# Shaping a nanobody against a dual specificity phosphatase

The target is a dual specificity phosphatase catalytic domain-containing protein from Neopterygii, and the sequence here may be just one domain of it. The site is a largely hydrophobic surface built from strands, helices and neighbouring loops.

Target sequence: MGNGVNKVLPGLYLGNFKDARDREQLARHNITHILSIHDSAAPLLQEMTYLCIPAADLPTQNLTQYFKESISFMHESRLKGEGCLVHCTGHG

Starting nanobody (VHH): QVQLQESGGGLVQAGGSLRLSCVASGRTFSIFLTVWFRQAPGKERKFVAAILFDETGAAESVKGRFTISRDNAKNTVHLQMNSLKPEDTAVYYCHSIDLLRGKHYWGKGTQVTVSS

Backbone model:
Amino acid sequence: MGNGVNKVLPGLYLGNFKDARDREQLARHNITHILSIHDSAAPLLQEMTYLCIPAADLPTQNLTQYFKESISFMHESRLKGEGCLVHCTGHG
Amino acid sequence: QVQLQESGGGLVQAGGSLRLSCVASGRTFSIFLTVWFRQAPGKERKFVAAILFDETGAAESVKGRFTISRDNAKNTVHLQMNSLKPEDTAVYYCHSIDLLRGKHYWGKGTQVTVSS
Repeated sequence: MGNGVNKVLPGLYLGNFKDARDREQLARHNITHILSIHDSAAPLLQEMTYLCIPAADLPTQNLTQYFKESISFMHESRLKGEGCLVHCTGHG
Repeated sequence: QVQLQESGGGLVQAGGSLRLSCVASGRTFSIFLTVWFRQAPGKERKFVAAILFDETGAAESVKGRFTISRDNAKNTVHLQMNSLKPEDTAVYYCHSIDLLRGKHYWGKGTQVTVSS
């Protein structure tokens, strides 16, 4: 959104797919965790810790577990004083 | 299908207040990361404020003047804007991310104009 990542909460950043590939920007913000939410989510950068959530329809009981995992994942980096980037699907 | 609609913009004198609303039709907001952005003419969109559960954050330029909140019963997120300045003039956009389904939504925006 616009130019670069946006710090939306302490230790939590929101950005797009280009931001998720930008090693310099990720390092500048001490981002170590990437929460990737899209139908083809997969780890990209070797130095990052990923949680990849597919955007496909899932059984109802599994949706609650993914939500809990997402919250724990975002909290984990923030407890260490590190950053987590959230980005959602956009084609490409 | 979730749709977002912003309202509450308008023309206001410097020092005044406005309360923006972002209403979601469809699914509940309670698990969404919801963010207000603003865009002045010819400028990039800039972060304003965010809410996730009971945690809130705001850009340094609006801290202490703008407060974001959520009313889950009405499926609405509000942005209370106080002590408005001419530099707050922009189109304000609501952006929500459904963490359960990996989907995100944008509203069409609401104009806020602050005259000196």

All structures and outcomes here are computed predictions, not laboratory measurements. Residues are numbered sequentially along each chain, without an antibody scheme.

At the start, binder Ile31, Phe53, Leu99 and Leu100 gather around target Phe67, while framework Phe37, Glu44 and Phe47 meet the target's N-terminal region. Each step mutates the best design so far, called the template.

## Step 1

What do G57D, L100I and R101K do to the starting design?

The modelled interface deteriorates sharply, and the template stays. Binder Leu100 originally rests on target Leu63 and Phe67, while Gly57 and Arg101 only graze the site. The variant cannot be placed reliably. One possible cause is the new charge of Asp57 beside the target's nonpolar Val8 and Leu9.

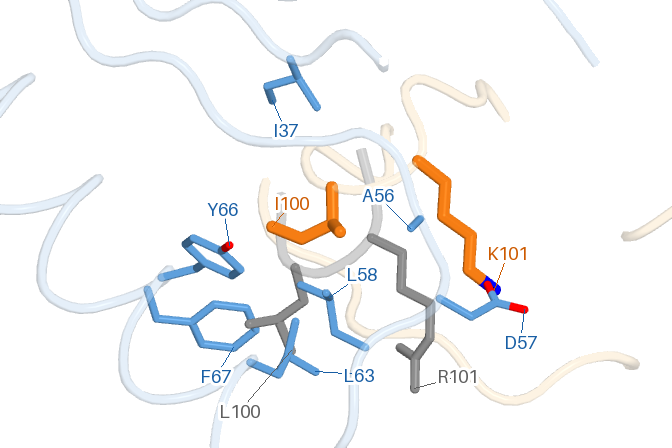
L100I and R101K near target Leu63, Tyr66 and Phe67, with old side chains gray, new ones orange and target residues blue. Dashes in these pictures mark polar contacts in a single prediction; the discussion ignores those that don't recur across predictions.

## Step 2

How does CDR2 respond to F53Y, E55R and T56N?

This set comes out behind in the prediction, with no dependable pose. In the template, Phe53 lies against target Phe67 and Ile71, Thr56 brushes target Leu9, and Glu55 forms a salt bridge with target Arg78. Reversing that charge plausibly turns attraction into repulsion, though the other mutations may contribute.

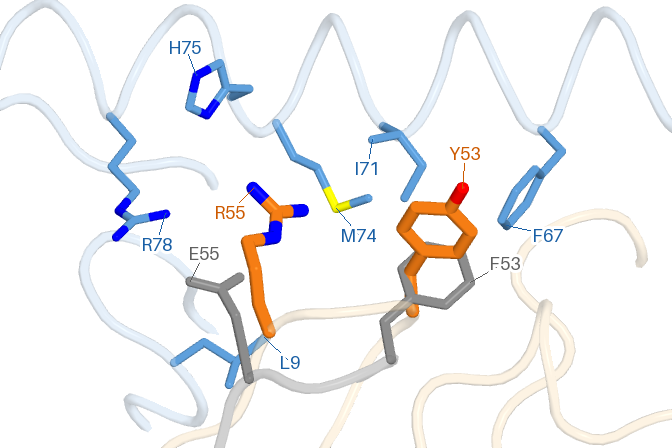
E55R and F53Y beside target Phe67, Ile71 and Arg78.

## Step 3

What happens when L100G removes a CDR3 side chain?

Predicted affinity rises, and this design becomes the template. Gly100 keeps little of the leucine's contact with target Leu63 and Phe67. Elsewhere, binder Leu99 reaches target Ser70, and Lys103 hydrogen-bonds to the backbone of target Ala55. Binder Ile97 loses target Leu14, and His104 loses its hydrogen bond to target Thr89. Shedding the bulky leucine may let the whole loop settle more comfortably.

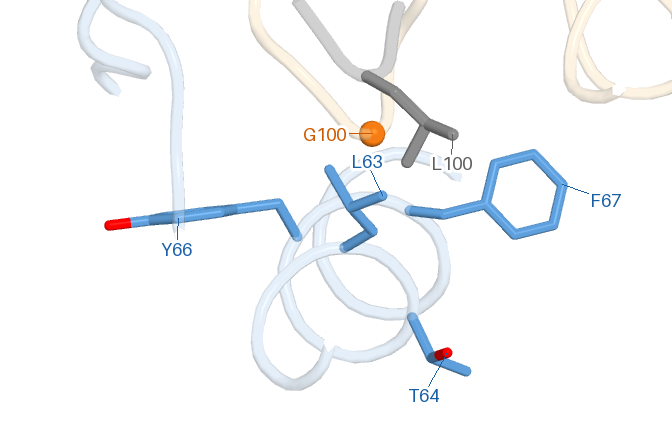
L100G near target Leu63, Tyr66 and Phe67.

## Step 4

How does G100D fare at the same position?

Predicted affinity holds about level, so Gly100 stays. Aspartate makes fuller contact with target Phe67 and binder Leu99 gains target Met74, but Lys103 loses its hydrogen bond. These shifts may cancel out, and position 100 appears not to need a hydrophobic side chain.

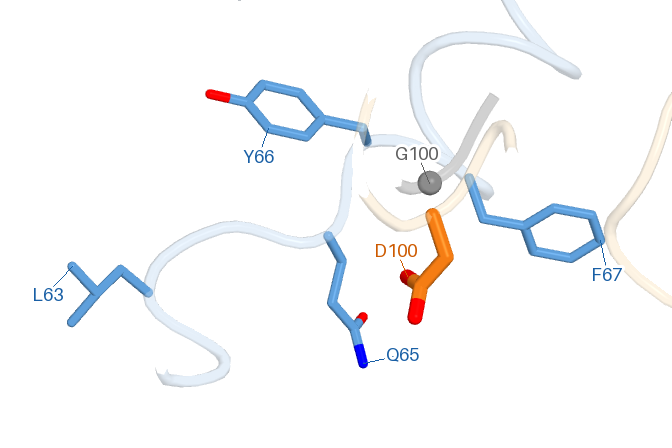
G100D beside target Leu63, Tyr66 and Phe67.

## Step 5

What follows from I97W, R101N and H104F?

Together they are predicted to weaken binding and are dropped. Binder position 97 moves from target Cys88 to Ile37 and Val86, position 101 gives up target Leu63, and position 104 keeps Cys88. Binder Phe37, Phe53 and Leu99 also lose contacts, suggesting that the large tryptophan may displace other parts of the interface.

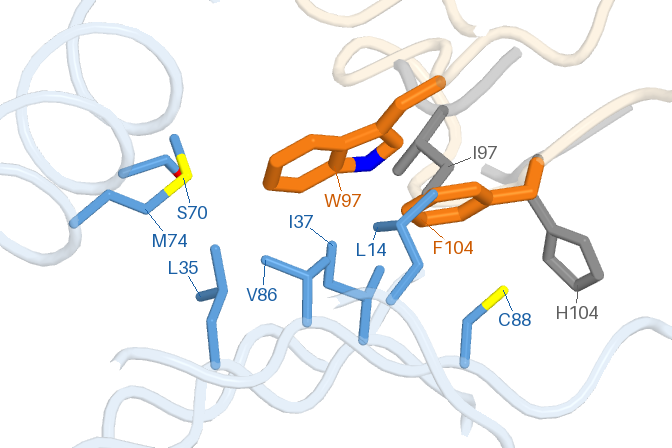
I97W and H104F among target Ile37, Val86 and Cys88.

## Step 6

Where do I31V, T56H and H104F leave the design?

It comes out about even in the prediction, and the template is retained. The new residues keep their predecessors' target partners: Val31 meets Phe67, His56 skims Leu9, and Phe104 meets Cys88. Contacts elsewhere are both gained and lost, so these substitutions seem tolerated without offering an advantage.

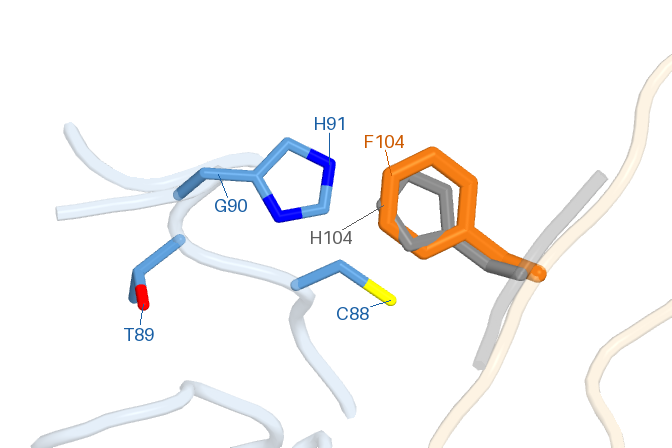
H104F beside target Cys88, Thr89 and His91.

## Step 7

What is the effect of F53L, E55K and G102A?

Predicted affinity falls steeply, and no convincing complex emerges. Lys55 cannot replace the template's salt bridge to target Arg78. Leu53 removes a ring from beside target Phe67, and Ala102 adds a methyl group where glycine passes close to target Pro54 and Ala55. This step cannot separate their effects.

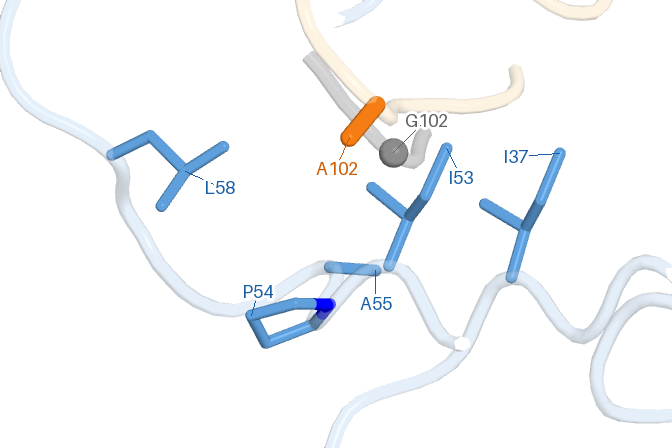
G102A near target Ile37, Ile53, Pro54 and Ala55.

## Step 8

How do L33I, L99R and G100D compare with the template?

They come out far behind in the prediction, leaving the binder's placement uncertain. Binder Leu33 has only a glancing contact with target Leu12, and G100D alone is about neutral. Suspicion therefore falls on L99R, which puts a charge where leucine sits against target Ser70 in otherwise hydrophobic surroundings.

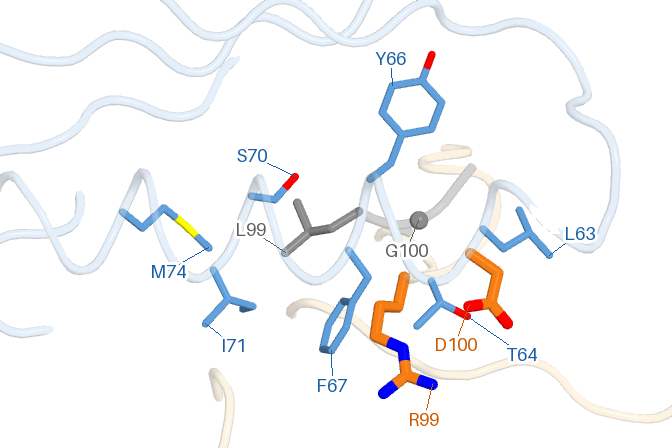
L99R and G100D laid onto the template's pose, near target Phe67, Ser70 and Met74.

## Step 9

What does G102N do by itself?

It is expected to hurt badly, and the variant has no trustworthy pose. Binder Gly102 lightly touches target Ile37, Ile53, Pro54 and Ala55. There may be no room for a side chain here, or the loop may need backbone angles that glycine adopts most easily. A residue can matter greatly while making little contact.

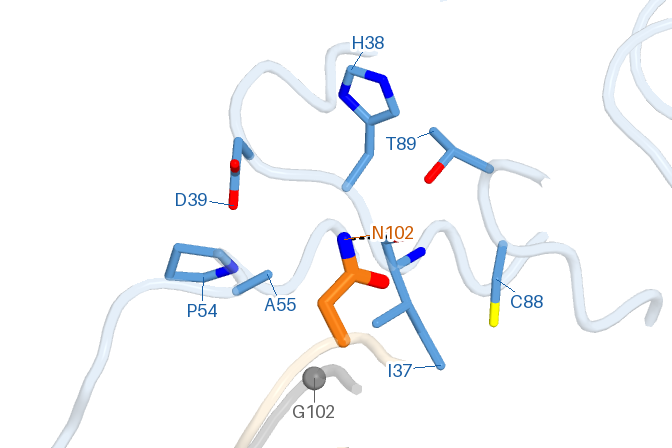
G102N among target Ile37, His38, Pro54 and Ala55.

## Step 10

What comes of combining G57M, L99N and H104W?

The modelled interface deteriorates severely, and its new contacts cannot be assigned. Larger side chains replace binder Gly57 near target Val8 and His104 on target Cys88, while Leu99, on target Ser70, turns polar. Crowding or burial of an unpaired amide could each be responsible.

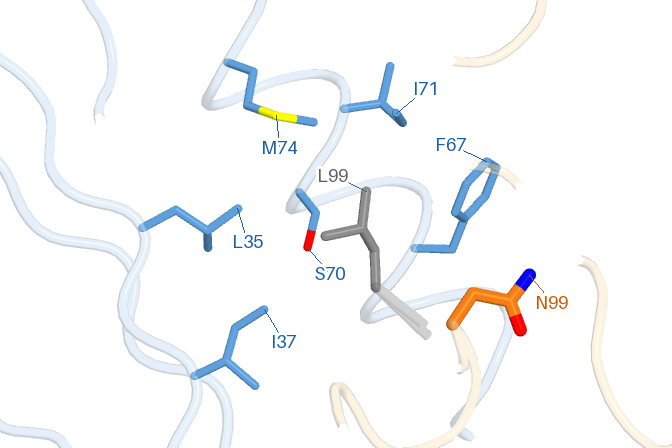
L99N laid onto the template's pose, near target Leu35, Ser70 and Met74.

## Step 11

How does the design take I31D, L99F and H104D?

The modelled interface improves, and all three enter the template. Where Leu99 rests on target Ser70, Phe99 also reaches Leu35, Ile37, Met74 and Val86. Binder Asp31 and Asp104 preserve contact with target Phe67 and Cys88, respectively, although Lys103 loses its hydrogen bond. An aromatic ring filling the hydrophobic space between helix and strands is a plausible explanation, but L99F is not tested alone.

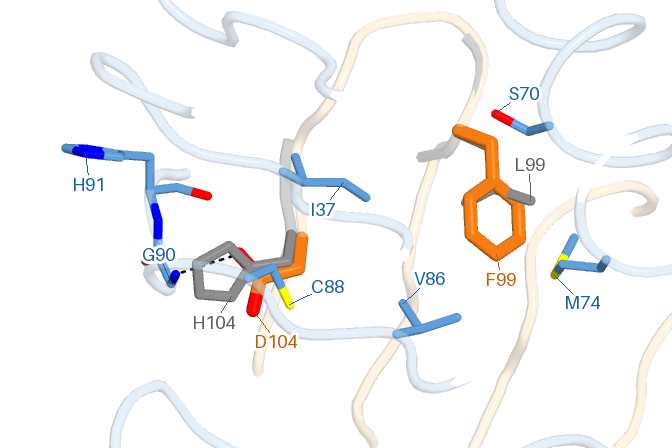
L99F and H104D with target Ile37, Ser70, Met74, Val86 and Cys88.

## Step 12

What changes with F29I, F53L and G57N?

The trio is predicted to strengthen binding and is carried forward. Unlike the glycine before it, Asn57 sits firmly against target Val8 and Leu9 and hydrogen-bonds to the Val8 backbone, a natural role for an amide beside a strand. Leu53 retains target Phe67 and Ile71, while position 29 still makes no lasting contact. Binder Leu52 gains target Ile71, and Phe99 gains Phe67. The credit may be shared, but F53L now looks less likely to explain step 7.

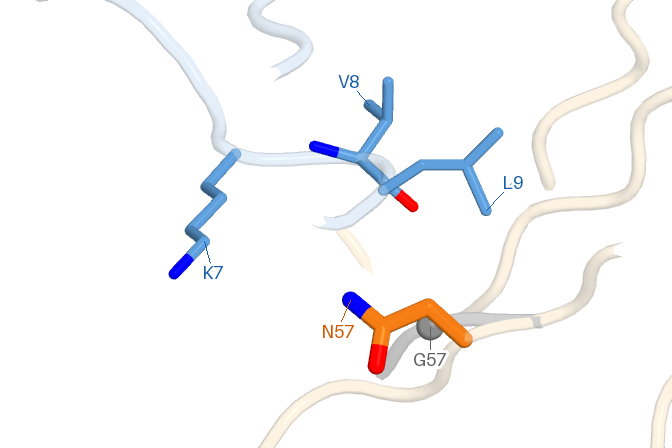
G57N alongside target Lys7, Val8 and Leu9.

## Step 13

Which way do E55S, I97L and G102A move the prediction?

Predicted affinity falls a long way. Ser55 keeps target Leu9 but loses the Arg78 salt bridge. Leu97 trades target Leu14 for Ile37 and Val86, and Ala102 presses on target Ala55. Binder Glu44 and Asn57 lose their hydrogen bonds to the target backbone, and Phe99 loses Val86. The missing charge and missing glycine both echo earlier setbacks, though neither is isolated here.

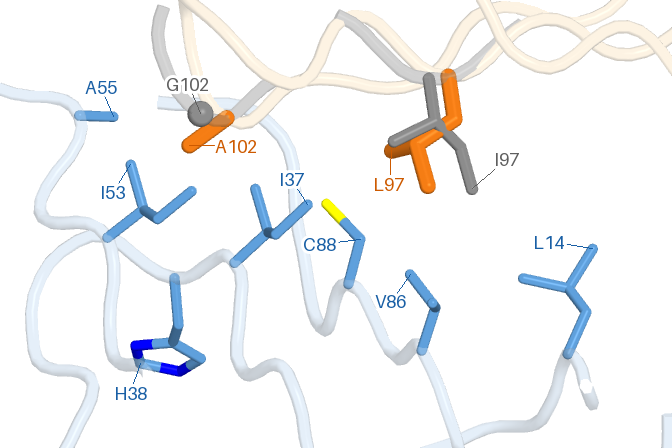
I97L and G102A among target Leu14, Ile37, Ala55 and Val86.

## Step 14

What does the single mutation L53Y bring?

It is predicted to weaken binding, so leucine stays. Tyrosine still contacts target Phe67 and Ile71, but binder Leu52 loses Ile71, Phe99 loses Phe67, and Asn57 loses its hydrogen bond. The longer, hydroxyl-bearing side chain may nudge its neighbours away from the target.

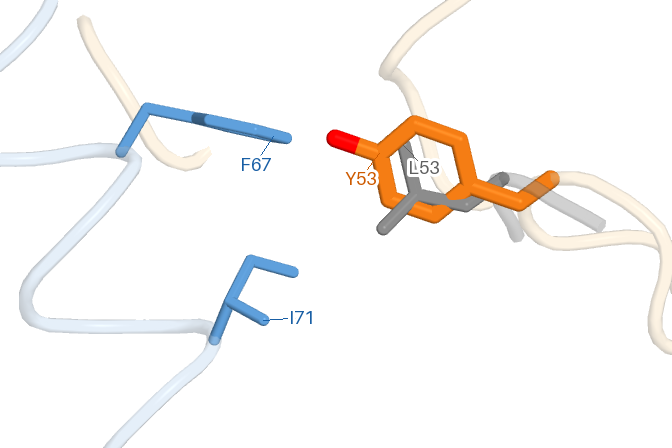
L53Y against target Phe67 and Ile71.

## Step 15

How do D31P, A50R and L52M turn out?

They are expected to hurt greatly, and no reliable binding arrangement is found. In the template, Ala50 sits on target Val8, Leu52 on Leu9, Ile71 and Met74, and Asp31 on Phe67. Arginine may be too large and too polar for the alanine's place, though proline could also distort CDR1 and methionine could fit less snugly.

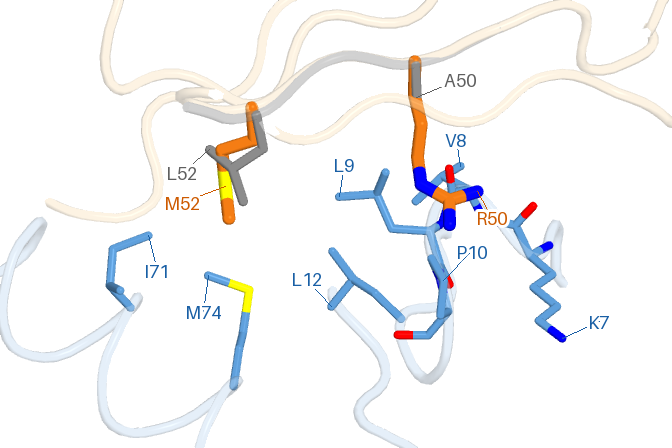
L52M and A50R laid onto the template's pose, near target Val8, Leu9, Ile71 and Met74.

## Step 16

What results from D31W, N57L and G102T?

The variant comes out far behind in the prediction, without a well-defined pose. Leucine lacks the amide of Asn57, which hydrogen-bonds to target Val8, and tryptophan adds bulk beside target Phe67. Threonine replaces the sensitive binder Gly102, which might suffice to explain the loss.

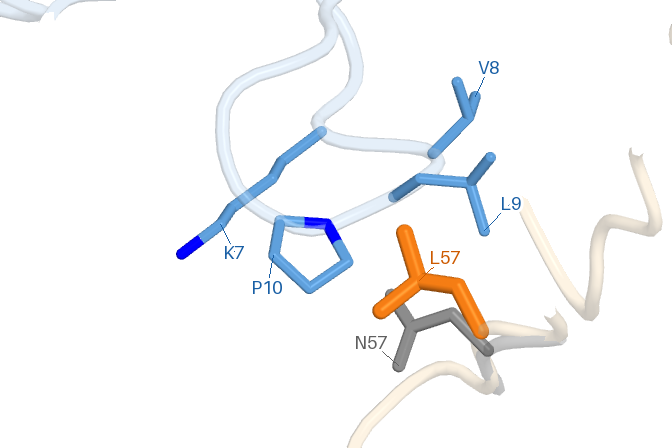
N57L laid onto the template's pose, beside target Lys7, Val8 and Leu9.

## Step 17

What do T28S, F32N and A58Y contribute?

Predicted affinity is about unchanged, and the template stands. None of these positions touches the target consistently, before or after. Binder Arg27 gains a salt bridge to target Asp57, perhaps offset as binder Asn57 loses its hydrogen bond and Phe99 parts from target Phe67.

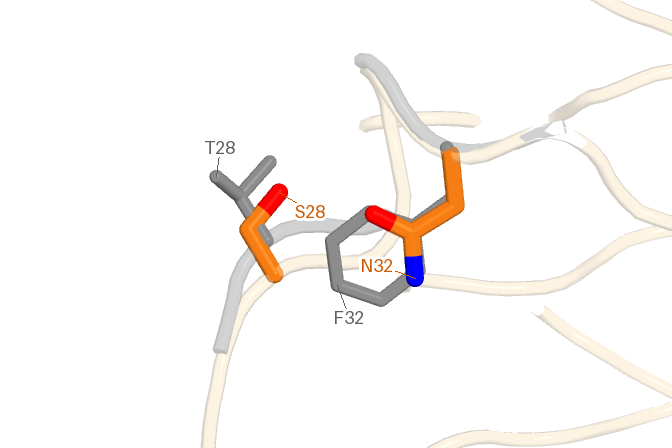
T28S and F32N, with no target residue close enough to be drawn.

## What this target wants from a binder

The best design is the template from step 12, which comes out far ahead of the start in the prediction and has a confidently modelled interface. It carries F29I, I31D, F53L, G57N, L99F, L100G and H104D.

Final sequence: QVQLQESGGGLVQAGGSLRLSCVASGRTISDFLTVWFRQAPGKERKFVAAILLDETNAAESVKGRFTISRDNAKNTVHLQMNSLKPEDTAVYYCHSIDFGRGKDYWGKGTQVTVSS

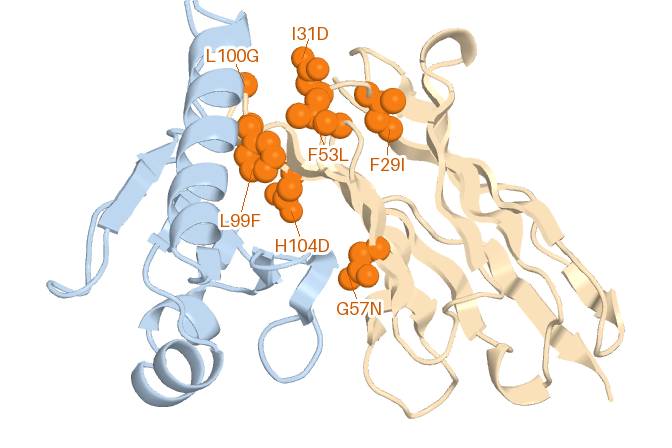
The final complex, with the target pale blue, the binder pale orange and side chains that differ from the start as orange spheres.

The predictions favor a hydrophobic centre. Binder Phe99 spans the target's helical and strand residues, Ile97 covers target Leu14 and Cys88, and Leu52 and Leu53 meet the patch around target Ile71. A small Ala50 and the framework aromatics Phe37, Phe47 and Trp106 cover the target's N-terminal region.

Around that centre, they favor polar residues with specific partners: Glu55 for target Arg78, Asn57 for the backbone of target Val8, and Glu44 for that of target Asn3. In CDR3, they favor glycine at 102 and either glycine or aspartate at 100, while binder positions 31 and 104 accept varied chemistry.

The most direct warnings, from single mutations, are against asparagine at binder position 102, tyrosine at 53 and leucine at 100. With less certainty, because the mutations come in groups, the predictions also disfavor other side chains at 102, loss of the acid at 55, polar or charged residues at 99, replacement of Ile97 and arginine at 50.